Side-chain swaps in a minibinder against glutathione peroxidase

The target is glutathione peroxidase, a member of an enzyme family that reduces peroxides.

Target sequence: MASATSFYDFKPLDKRGQEVPLADYKGKVVLIVNTASKCGFTPQYEGLEKIYKSIKDKYPDDFTILGFPCNQFGGQEPGSNDEIQNFCLVNYGVSFPIMQKIDVNGEKASDLYEWLKAEKPGLMGLKRIKWNFEKFLVGRDGKVKGRWASTTKPESLEKPILDELEKSAGPAN

The binder has 70 residues, with two helices that concern us here.

Starting binder sequence: GEEVAEVAARLRRLVRAPLERYQDYVSRRMEELEKEGSEEAEEEIERLLRRFSEFSEKAYSLMRRLKRLQ

Co-folded model of the target and the binder:
Amino acid sequence: MASATSFYDFKPLDKRGQEVPLADYKGKVVLIVNTASKCGFTPQYEGLEKIYKSIKDKYPDDFTILGFPCNQFGGQEPGSNDEIQNFCLVNYGVSFPIMQKIDVNGEKASDLYEWLKAEKPGLMGLKRIKWNFEKFLVGRDGKVKGRWASTTKPESLEKPILDELEKSAGPAN
Amino acid sequence: GEEVAEVAARLRRLVRAPLERYQDYVSRRMEELEKEGSEEAEEEIERLLRRFSEFSEKAYSLMRRLKRLQ
């Protein structure tokens, strides 16, 4: 039984280069998004912040969004981590964690992103991240529950996220 | 004054509406291409997303400047 690799084994780096053990999110629902500040989809930060606050109001301790800046699509995230953090706060009031910039495809891809892609490939089994603002949803059990393309508006994800959050309460048998 | 803020808000809407329609088109076209599932379709998706991203970046930059007048 190959149970060695789980979501909770990864420790991506925060904006300061410090490890953030994903094991700290056990039992929580996590939305993972690769981001860019100079992309036409960057206004999705607005929608992400909206659903973040709306969901946290209902489940204050059970949900987060982790944004992973990435410069691989059109060179649309060239700035330093400090510049990226300032952009997100000033322009969109982002209150969820924006992590250290990473690669999501290729030889230097984040181990977390290689895992995400393997757990939930795109249509036709193609794993590659295609553009900025793809989304992965990880459930309370650490399993990838969904993957959505760059064009999916964050607001449309509120329902699937809430459905996952409600699973912990479990229906009466 | 308030007249300037009102004009700026109107201009932002004039930019936003066609941008939203373009995003809807991109979403529908991308779904069609994903169903084709070929390597050519994947390359077309990337070109589509690149073109939209370049257009919308300029549109959102303009809208941000206009918002400062509101």
């Amino acid at each position: 039984m190959a149970s060695a690799t789980s979501f909770y084994d990864f420790k991506p780096l925060d904006k300061r280069g410090q490890e953030v053990p994903l094991a700290d999110y056990k039992g929580k629902v996590v939305l993972i998004v690769n981001t860019a500040s100079k992309c036409g989809f960057t206004p999705q930060y607005e929608g992400l912040e909206k659903i973040y606050k709306s969901i946290k109001d209902k489940y204050p301790d059970d949900f987060t969004i982790l944004g992973f800046p990435c410069n691989q699509f059109g060179g649309q995230e060239p700035g330093s981590n400090d510049e990226i953090q300032n952009f997100c706060l000033v322009n969109y009031g982002v209150s969820f964690p924006i992590m250290q910039k990473i690669d999501v495809n290729g030889e230097k891809a984040s181990d977390l992103y290689e895992w995400l892609k393997a757990e939930k490939p795109g249509l036709m089994g193609l794993k590659r991240i295609k553009w900025n603002f793809e989304k992965f949803l990880v459930g309370r059990d650490g399993k990838v529950k969904g993957r959505w393309a760059s064009t999916t508006k964050p607001e449309s994800l509120e329902k699937p996220i809430l459905d996952e959050l409600e699973k912990s309460a479990g229906p009466a048998n | 004054g308030e007249e300037v803020a009102e004009v700026a808000a109107r201009l932002r809407r004039l930019v936003r509406a066609p941008l939203e329609r373009y995003q809807d088109y991109v979403s529908r076209r991308m779904e069609e291409l994903e169903k084709e599932g070929s390597e050519e379709a994947e390359e077309e998706i990337e070109r589509l997303l690149r073109r939209f991203s370049e257009f919308s970046e300029k549109a959102y930059s303009l809208m941000r400047r206009l918002k400062r007048l509101q």

The site on the target is mostly loop. It comprises Lys38, Cys39, Gly40 and Gln76, much of the stretch from Leu123 to Asn132, and Ala149 to Thr151 with Lys153, alongside the helical residues Phe41 and Pro43. All structures and effects come from computational prediction, and none has been confirmed by experiment.

Each step applies one or two swaps to the current lead, the best design so far, and is judged against it. The first lead is the starting binder, which has no reliable predicted placement on the target.

Under Ser53Leu/Ser56Ile, predicted affinity for the target goes down. Two small hydroxyl side chains, about a turn apart on the binder's second helix, become larger and hydrophobic. The binder is not reliably placed before or after, so no contact explains the decline. Both serines stay.

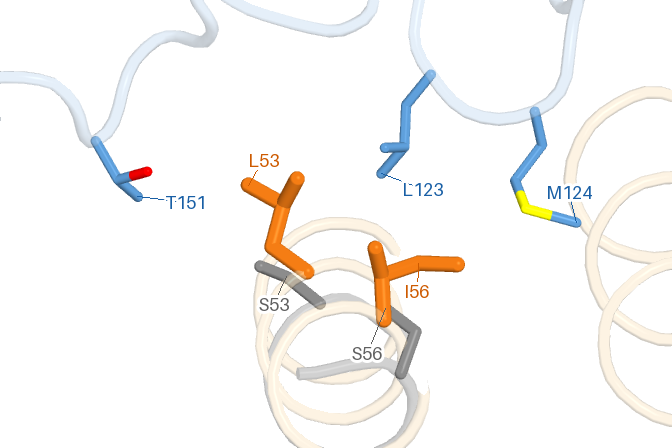
Ser53Leu/Ser56Ile near target Leu123, Met124 and Thr151, with the old binder laid onto the new pose, old side chains in gray, new ones in orange and target residues in blue. Here and below, any dashes link polar atoms that lie close in one sampled model; a bond that most other predictions lack is treated as absent in the text.

What Glu42Pro/Ser56Asp produces is weaker predicted binding. Both swaps lie in the second helix, where proline removes a backbone hydrogen-bond donor and aspartate adds a negative charge. Proline may disturb the helix, but the pose remains uncertain and neither swap is tested alone. The pair is dropped.

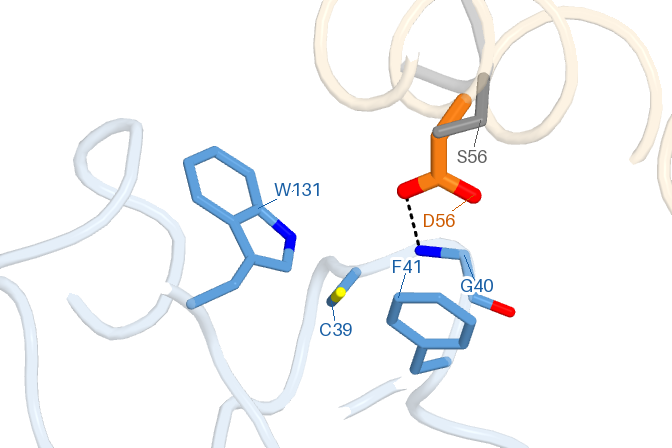
Ser56Asp near target Cys39, Gly40, Phe41 and Trp131, with the old binder laid onto the new pose.

The outcome of Ser27Lys/Ser56Ala is no real change in predicted binding. The first helix gains a long, positive side chain and the second loses a hydroxyl. Neither version settles on the target in a dependable way, and the starting binder remains the current lead.

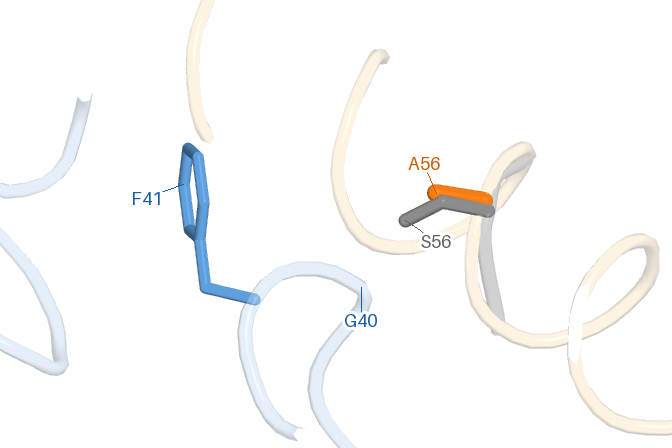
Ser56Ala with target Gly40 and Phe41.

Tyr60Phe is predicted to do essentially nothing to binding. This conservative swap in the second helix keeps the aromatic ring and removes its hydroxyl. With the placement still unresolved, there is no contact to assign to either group, and the tyrosine is kept.

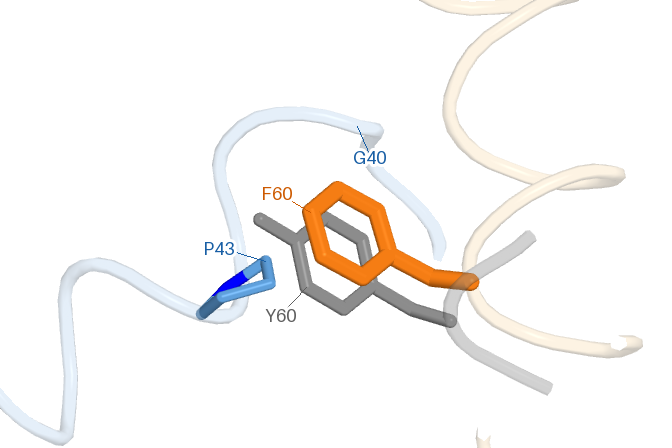
Tyr60Phe with target Gly40 and Pro43.

Swapping in Ile45Phe/Glu57Arg is expected to leave a weaker binder of the target. On the second helix, a branched aliphatic side chain becomes a bulkier ring and a negative charge becomes positive. No trustworthy pose shows which swap is responsible, and neither is carried forward.

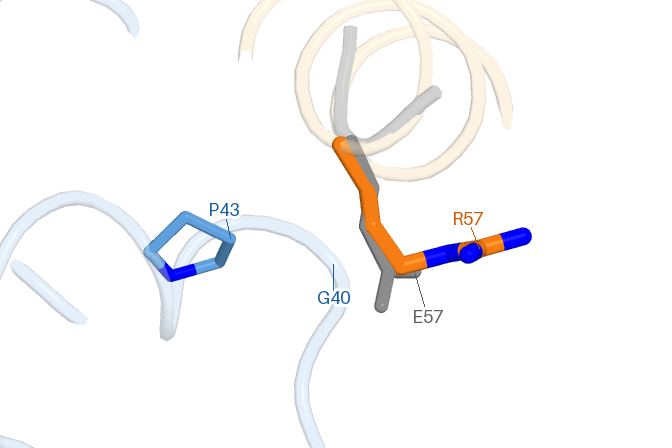
Glu57Arg near target Gly40 and Pro43, with the old binder laid onto the new pose.

The computed effect of Gln23Val is neutral for binding. A flexible amide on the first helix gives way to a short, branched hydrocarbon whose side chain cannot form hydrogen bonds. The binder still lacks a well-defined position, and the current lead is unchanged.

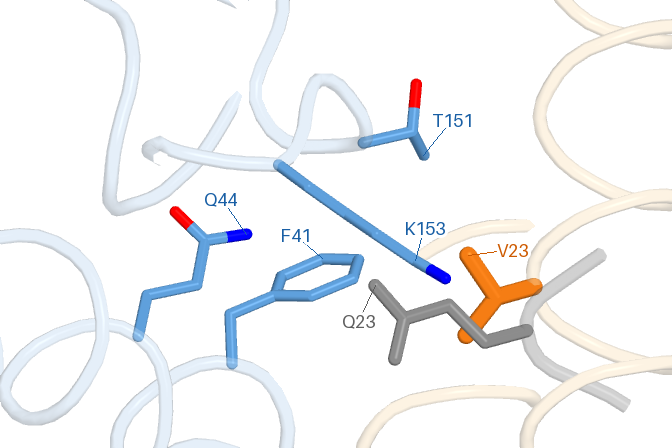
Gln23Val with target Phe41, Gln44, Thr151 and Lys153.

Under Glu57Gln/Tyr60Leu, modelled affinity holds steady. The pair removes a negative charge and an aromatic ring from neighboring turns of the second helix. Since the docking is uncertain in both versions, the result says little about what either position needs. The swaps are not retained.

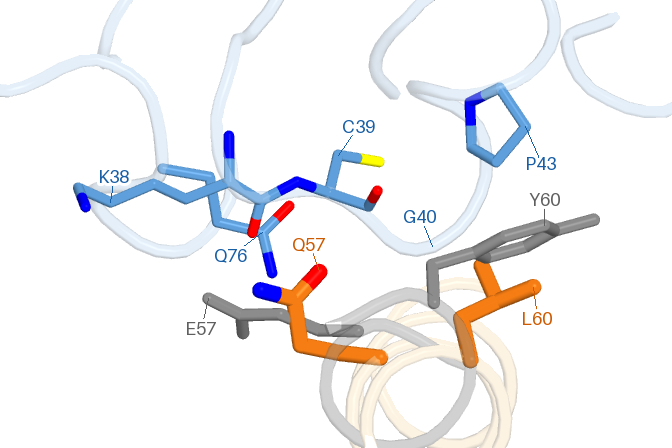
Glu57Gln/Tyr60Leu with target Lys38, Cys39, Gly40, Pro43 and Gln76.

Asp24Val produces essentially unaltered binding in the prediction. It trades a carboxylate on the first helix for a small hydrophobic group, and no dependable interface appears with either. The aspartate stays.

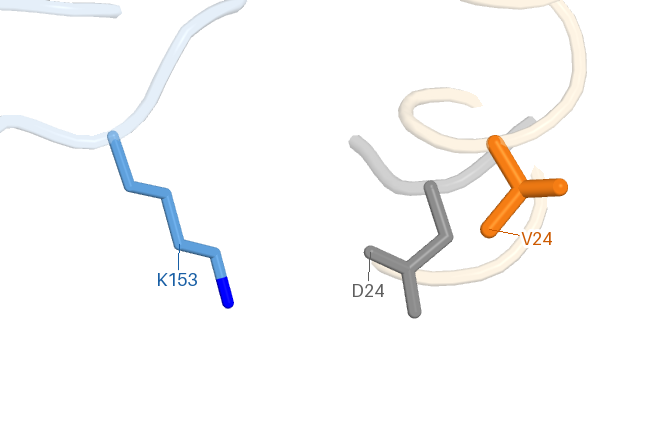
Asp24Val with target Lys153.

The outcome of Arg64Lys is no appreciable change in computed binding. The swap keeps a positive charge toward the far end of the second helix. The arginine could not be placed reliably, and the lysine makes no consistent contact with the target, which fits the lack of effect. The current lead stands.

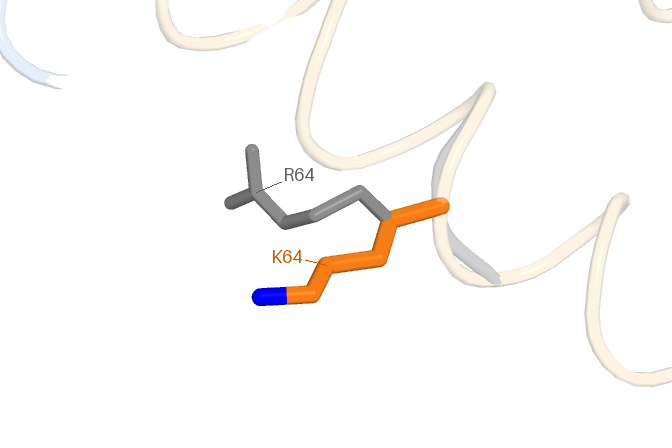
Arg64Lys, with the old binder laid onto the new pose and no target residue close enough to be drawn.

Leu49Ala/Ser56Arg is predicted to reduce binding. It trims a hydrophobic side chain from the middle of the second helix and adds a large positive one two turns along. Either could be costly, but the poses are too uncertain to supply an explanation. Both swaps are discarded.

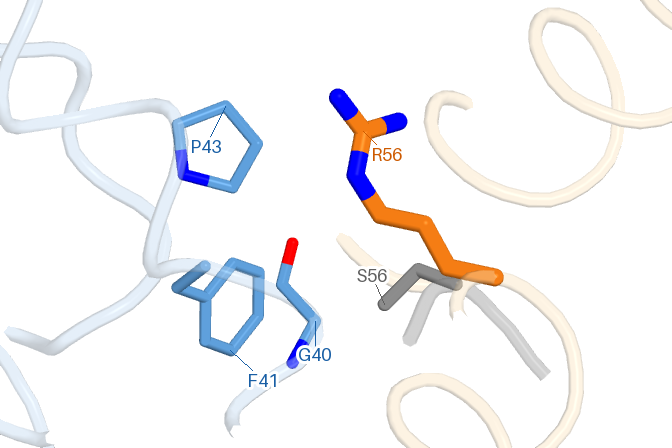
Ser56Arg with target Gly40, Phe41 and Pro43.

Introducing Glu34Lys/Phe52Arg is expected to make the design a weaker binder. A charge is reversed on the first helix and an aromatic ring on the second becomes cationic. The added positive charge may suit a site rich in lysine and arginine poorly, though no reliable contacts support that inference. The starting binder remains the current lead.

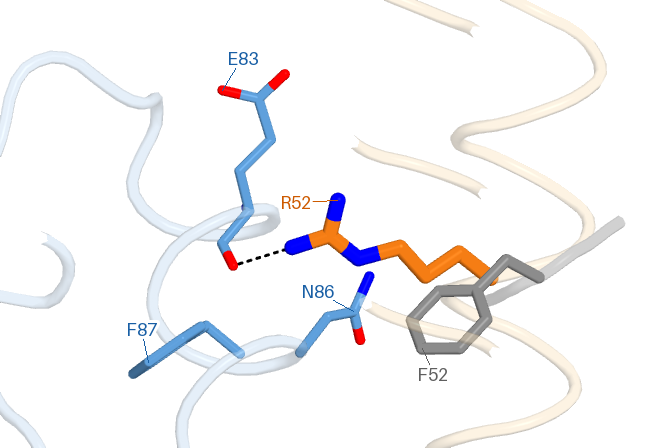
Phe52Arg near target Glu83, Asn86 and Phe87, with the old binder laid onto the new pose.

For Phe52Glu, the predicted effect on binding is neutral. The same second-helix ring is replaced, this time by a negative side chain and with no accompanying swap. A binder without a settled pose may have little to lose, so this does not show the ring to be dispensable. The phenylalanine is kept.

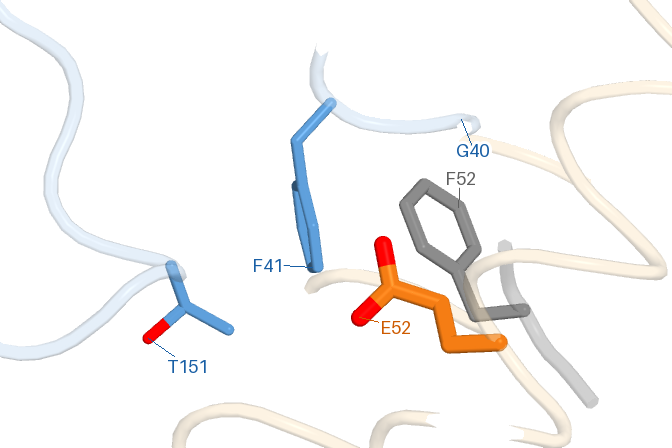
Phe52Glu with target Gly40, Phe41 and Thr151.

Under Gln23Arg, predicted affinity goes up. Where the glutamine had no reliable placement, the arginine on the first helix donates a hydrogen bond to the backbone of target Thr151 and lies against Thr151 and Lys153. The gain comes despite its positive charge sitting near that of Lys153. Valine made no difference here, which suggests that a long reach combined with a strong hydrogen-bond donor helps fix the binder on this loop. The variant becomes the current lead.

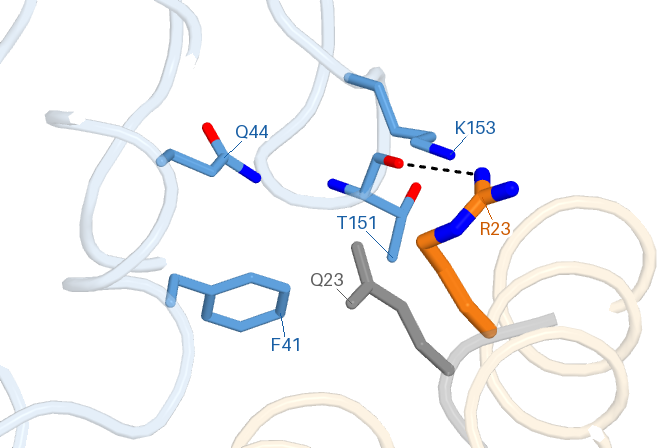
Gln23Arg with target Phe41, Gln44, Thr151 and Lys153.

What Glu46Ile produces is tighter predicted binding. The glutamate, on the second helix, formed a salt bridge with target Arg128. The isoleucine gives that up and rests against target Lys130 and Trp131. An indole ring and the hydrocarbon stem of a lysine together offer a nonpolar surface, and covering it is plausibly worth more than an ion pair that must compete with water. Ile46 joins Arg23 in the current lead.

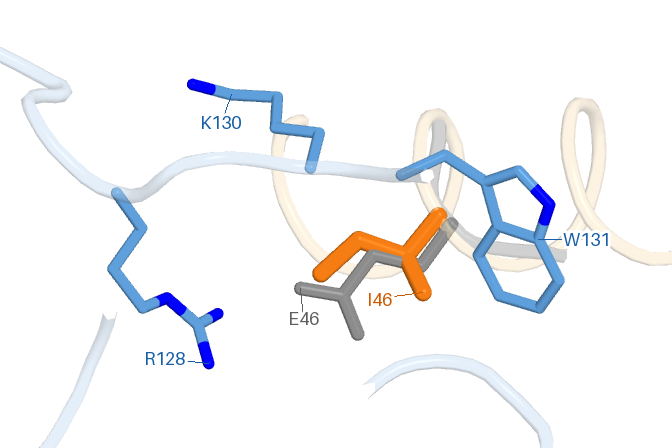
Glu46Ile with target Arg128, Lys130 and Trp131.

The outcome of Ser53Asp/Glu57Lys is a predicted gain in binding. On the second helix, Ser53 made a hydrogen bond to the backbone of target Gly40 and touched Phe41 and Trp131. Asp53 keeps the Gly40 bond and the Trp131 contact, exchanges Phe41 for Cys39, and adds hydrogen bonds to target Gln76 and Trp131. A carboxylate is well suited to accepting from several donors at once.

One turn along, binder Glu57 only grazed target Lys38 and Gly40, whereas Lys57 sits against Cys39. Binder Met30 also comes into contact with target Thr151. The richer hydrogen bonding is a plausible source of the gain, but the two swaps arrive together and share the credit. Both enter the current lead.

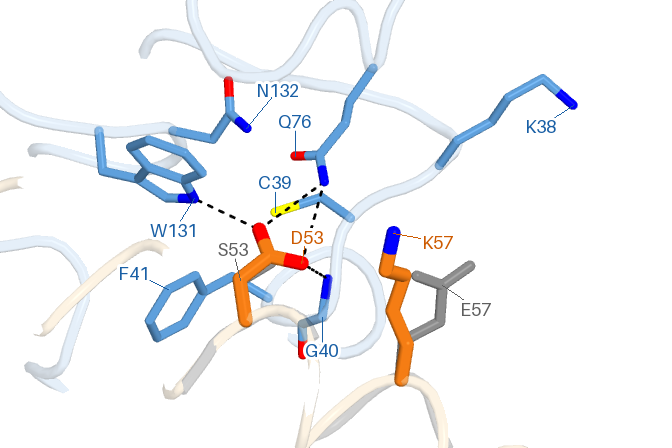
Ser53Asp/Glu57Lys with target Lys38, Cys39, Gly40, Phe41, Gln76, Trp131 and Asn132.

Met30Gln is predicted to have no real effect on binding. The methionine on the first helix leans on target Thr151, while the more polar glutamine only brushes Lys130, Ala149 and Thr151. The hydrogen bond from binder Ser27 to Thr151 and the contact of binder Leu49 with target Phe41 also disappear. These losses do not register in the outcome, so the contacts may be individually minor. Met30 stays.

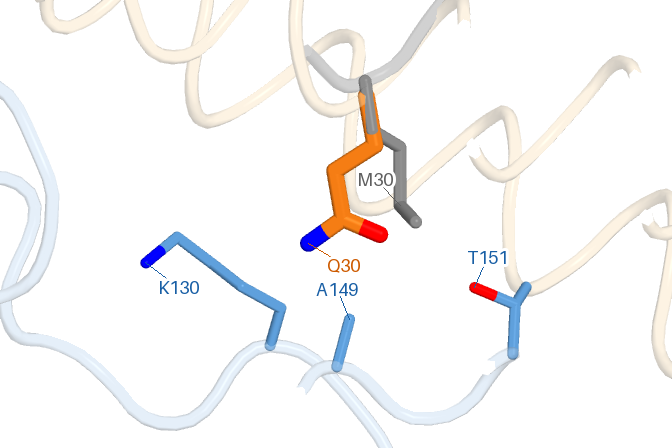
Met30Gln with target Lys130, Ala149 and Thr151.

Swapping in Ser27Ala/Lys35Arg is expected to leave about as good a binder as before. Both positions are on the first helix. Alanine cannot make the serine's hydrogen bond to target Thr151 and is left just within reach of it, and binder Met30 loses its contact there too. Arg35 lies against target Leu123 as the lysine did, presumably through its similar hydrocarbon stem. The Ser27 bond again appears nonessential, and the current lead is retained.

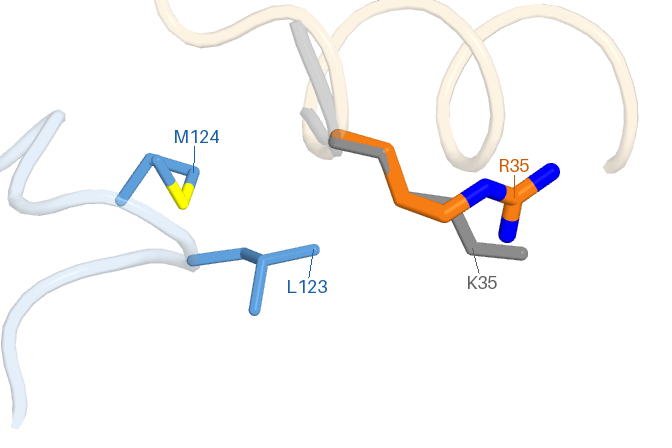
Lys35Arg with target Leu123 and Met124.

The computed effect of Asp53Gln is unfavorable for binding. The glutamine keeps the hydrogen bonds to the target's Gly40 backbone and Gln76, still touches Cys39 and Trp131, and reaches Phe41, but it loses the hydrogen bond to Trp131. Elsewhere, binder Phe52 gains a contact with target Thr151 and binder Lys57 a hydrogen bond to the backbone of target Lys38, while binder Val26 loses its contact with Thr151.

The new contacts do not compensate. This single swap suggests that the short, charged aspartate fits the surrounding donors better than a longer neutral amide does. Asp53 is kept.

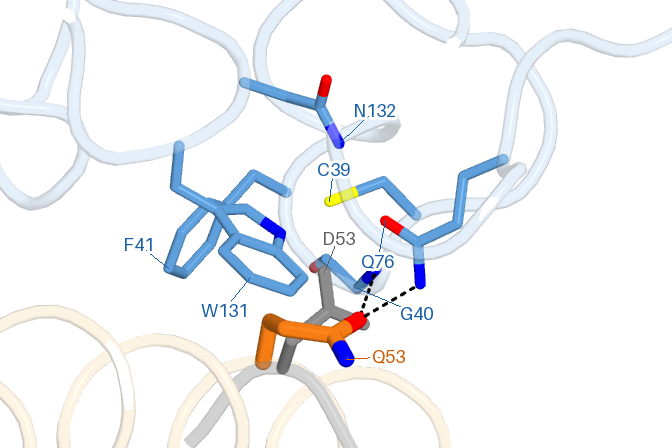
Asp53Gln with target Cys39, Gly40, Phe41, Gln76, Trp131 and Asn132.

The best design overall carries Gln23Arg/Glu46Ile/Ser53Asp/Glu57Lys. Its predicted binding is far better than that of the starting binder, and its interface is modelled with confidence.

Final binder sequence: GEEVAEVAARLRRLVRAPLERYRDYVSRRMEELEKEGSEEAEEEIIRLLRRFDEFSKKAYSLMRRLKRLQ

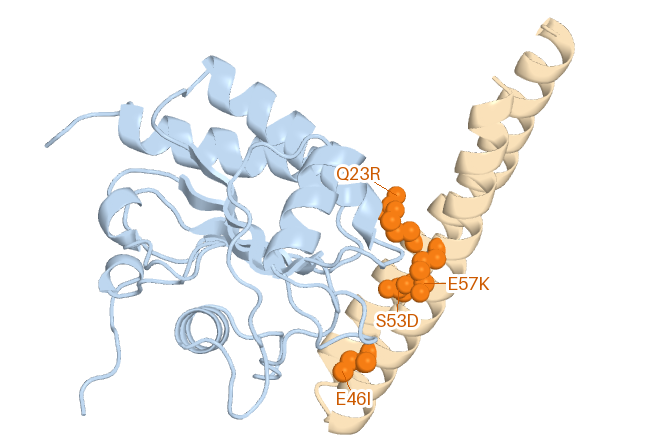
The final complex, with the target in pale blue, the binder in pale orange and the side chains that differ from the start as orange spheres.

For this target, the predictions favor three features most clearly. Binder position 23 suits a long hydrogen-bond donor such as arginine, reaching the backbone of target Thr151. Position 46 suits a hydrophobic side chain such as isoleucine over target Lys130 and Trp131. Position 53 suits aspartate, bonded to the target's Gly40 backbone, Gln76 and Trp131. Lys57, against target Cys39, belongs to the favored design but is never tested alone.

Supporting contacts surround these positions in the model. Binder acids meet the target's basic residues: Glu20 pairs with Lys153, Glu42 with Arg128 and Lys130, and Glu43 with Arg128. Binder Ile45, Leu49, Arg50, Phe52 and Tyr60 between them cover target Lys130, Trp131, Phe41 and Pro43, and binder Ser56 bonds to the Gly40 backbone. On the first helix, Val26, Ser27 and Met30 meet target Thr151, and Glu34 and Lys35 meet target Leu123, with some latitude apparent at positions 27, 30 and 35.

The predictions disfavor glutamine in place of Asp53, and glutamate at position 46 even though it forms a salt bridge. More tentatively, they argue for keeping position 56 small and uncharged, since isoleucine, aspartate and arginine there each accompany a predicted loss and alanine does not. That evidence, like the case against Glu42Pro, Ile45Phe, Leu49Ala and Phe52Arg, comes only from paired swaps in binders without a reliable pose.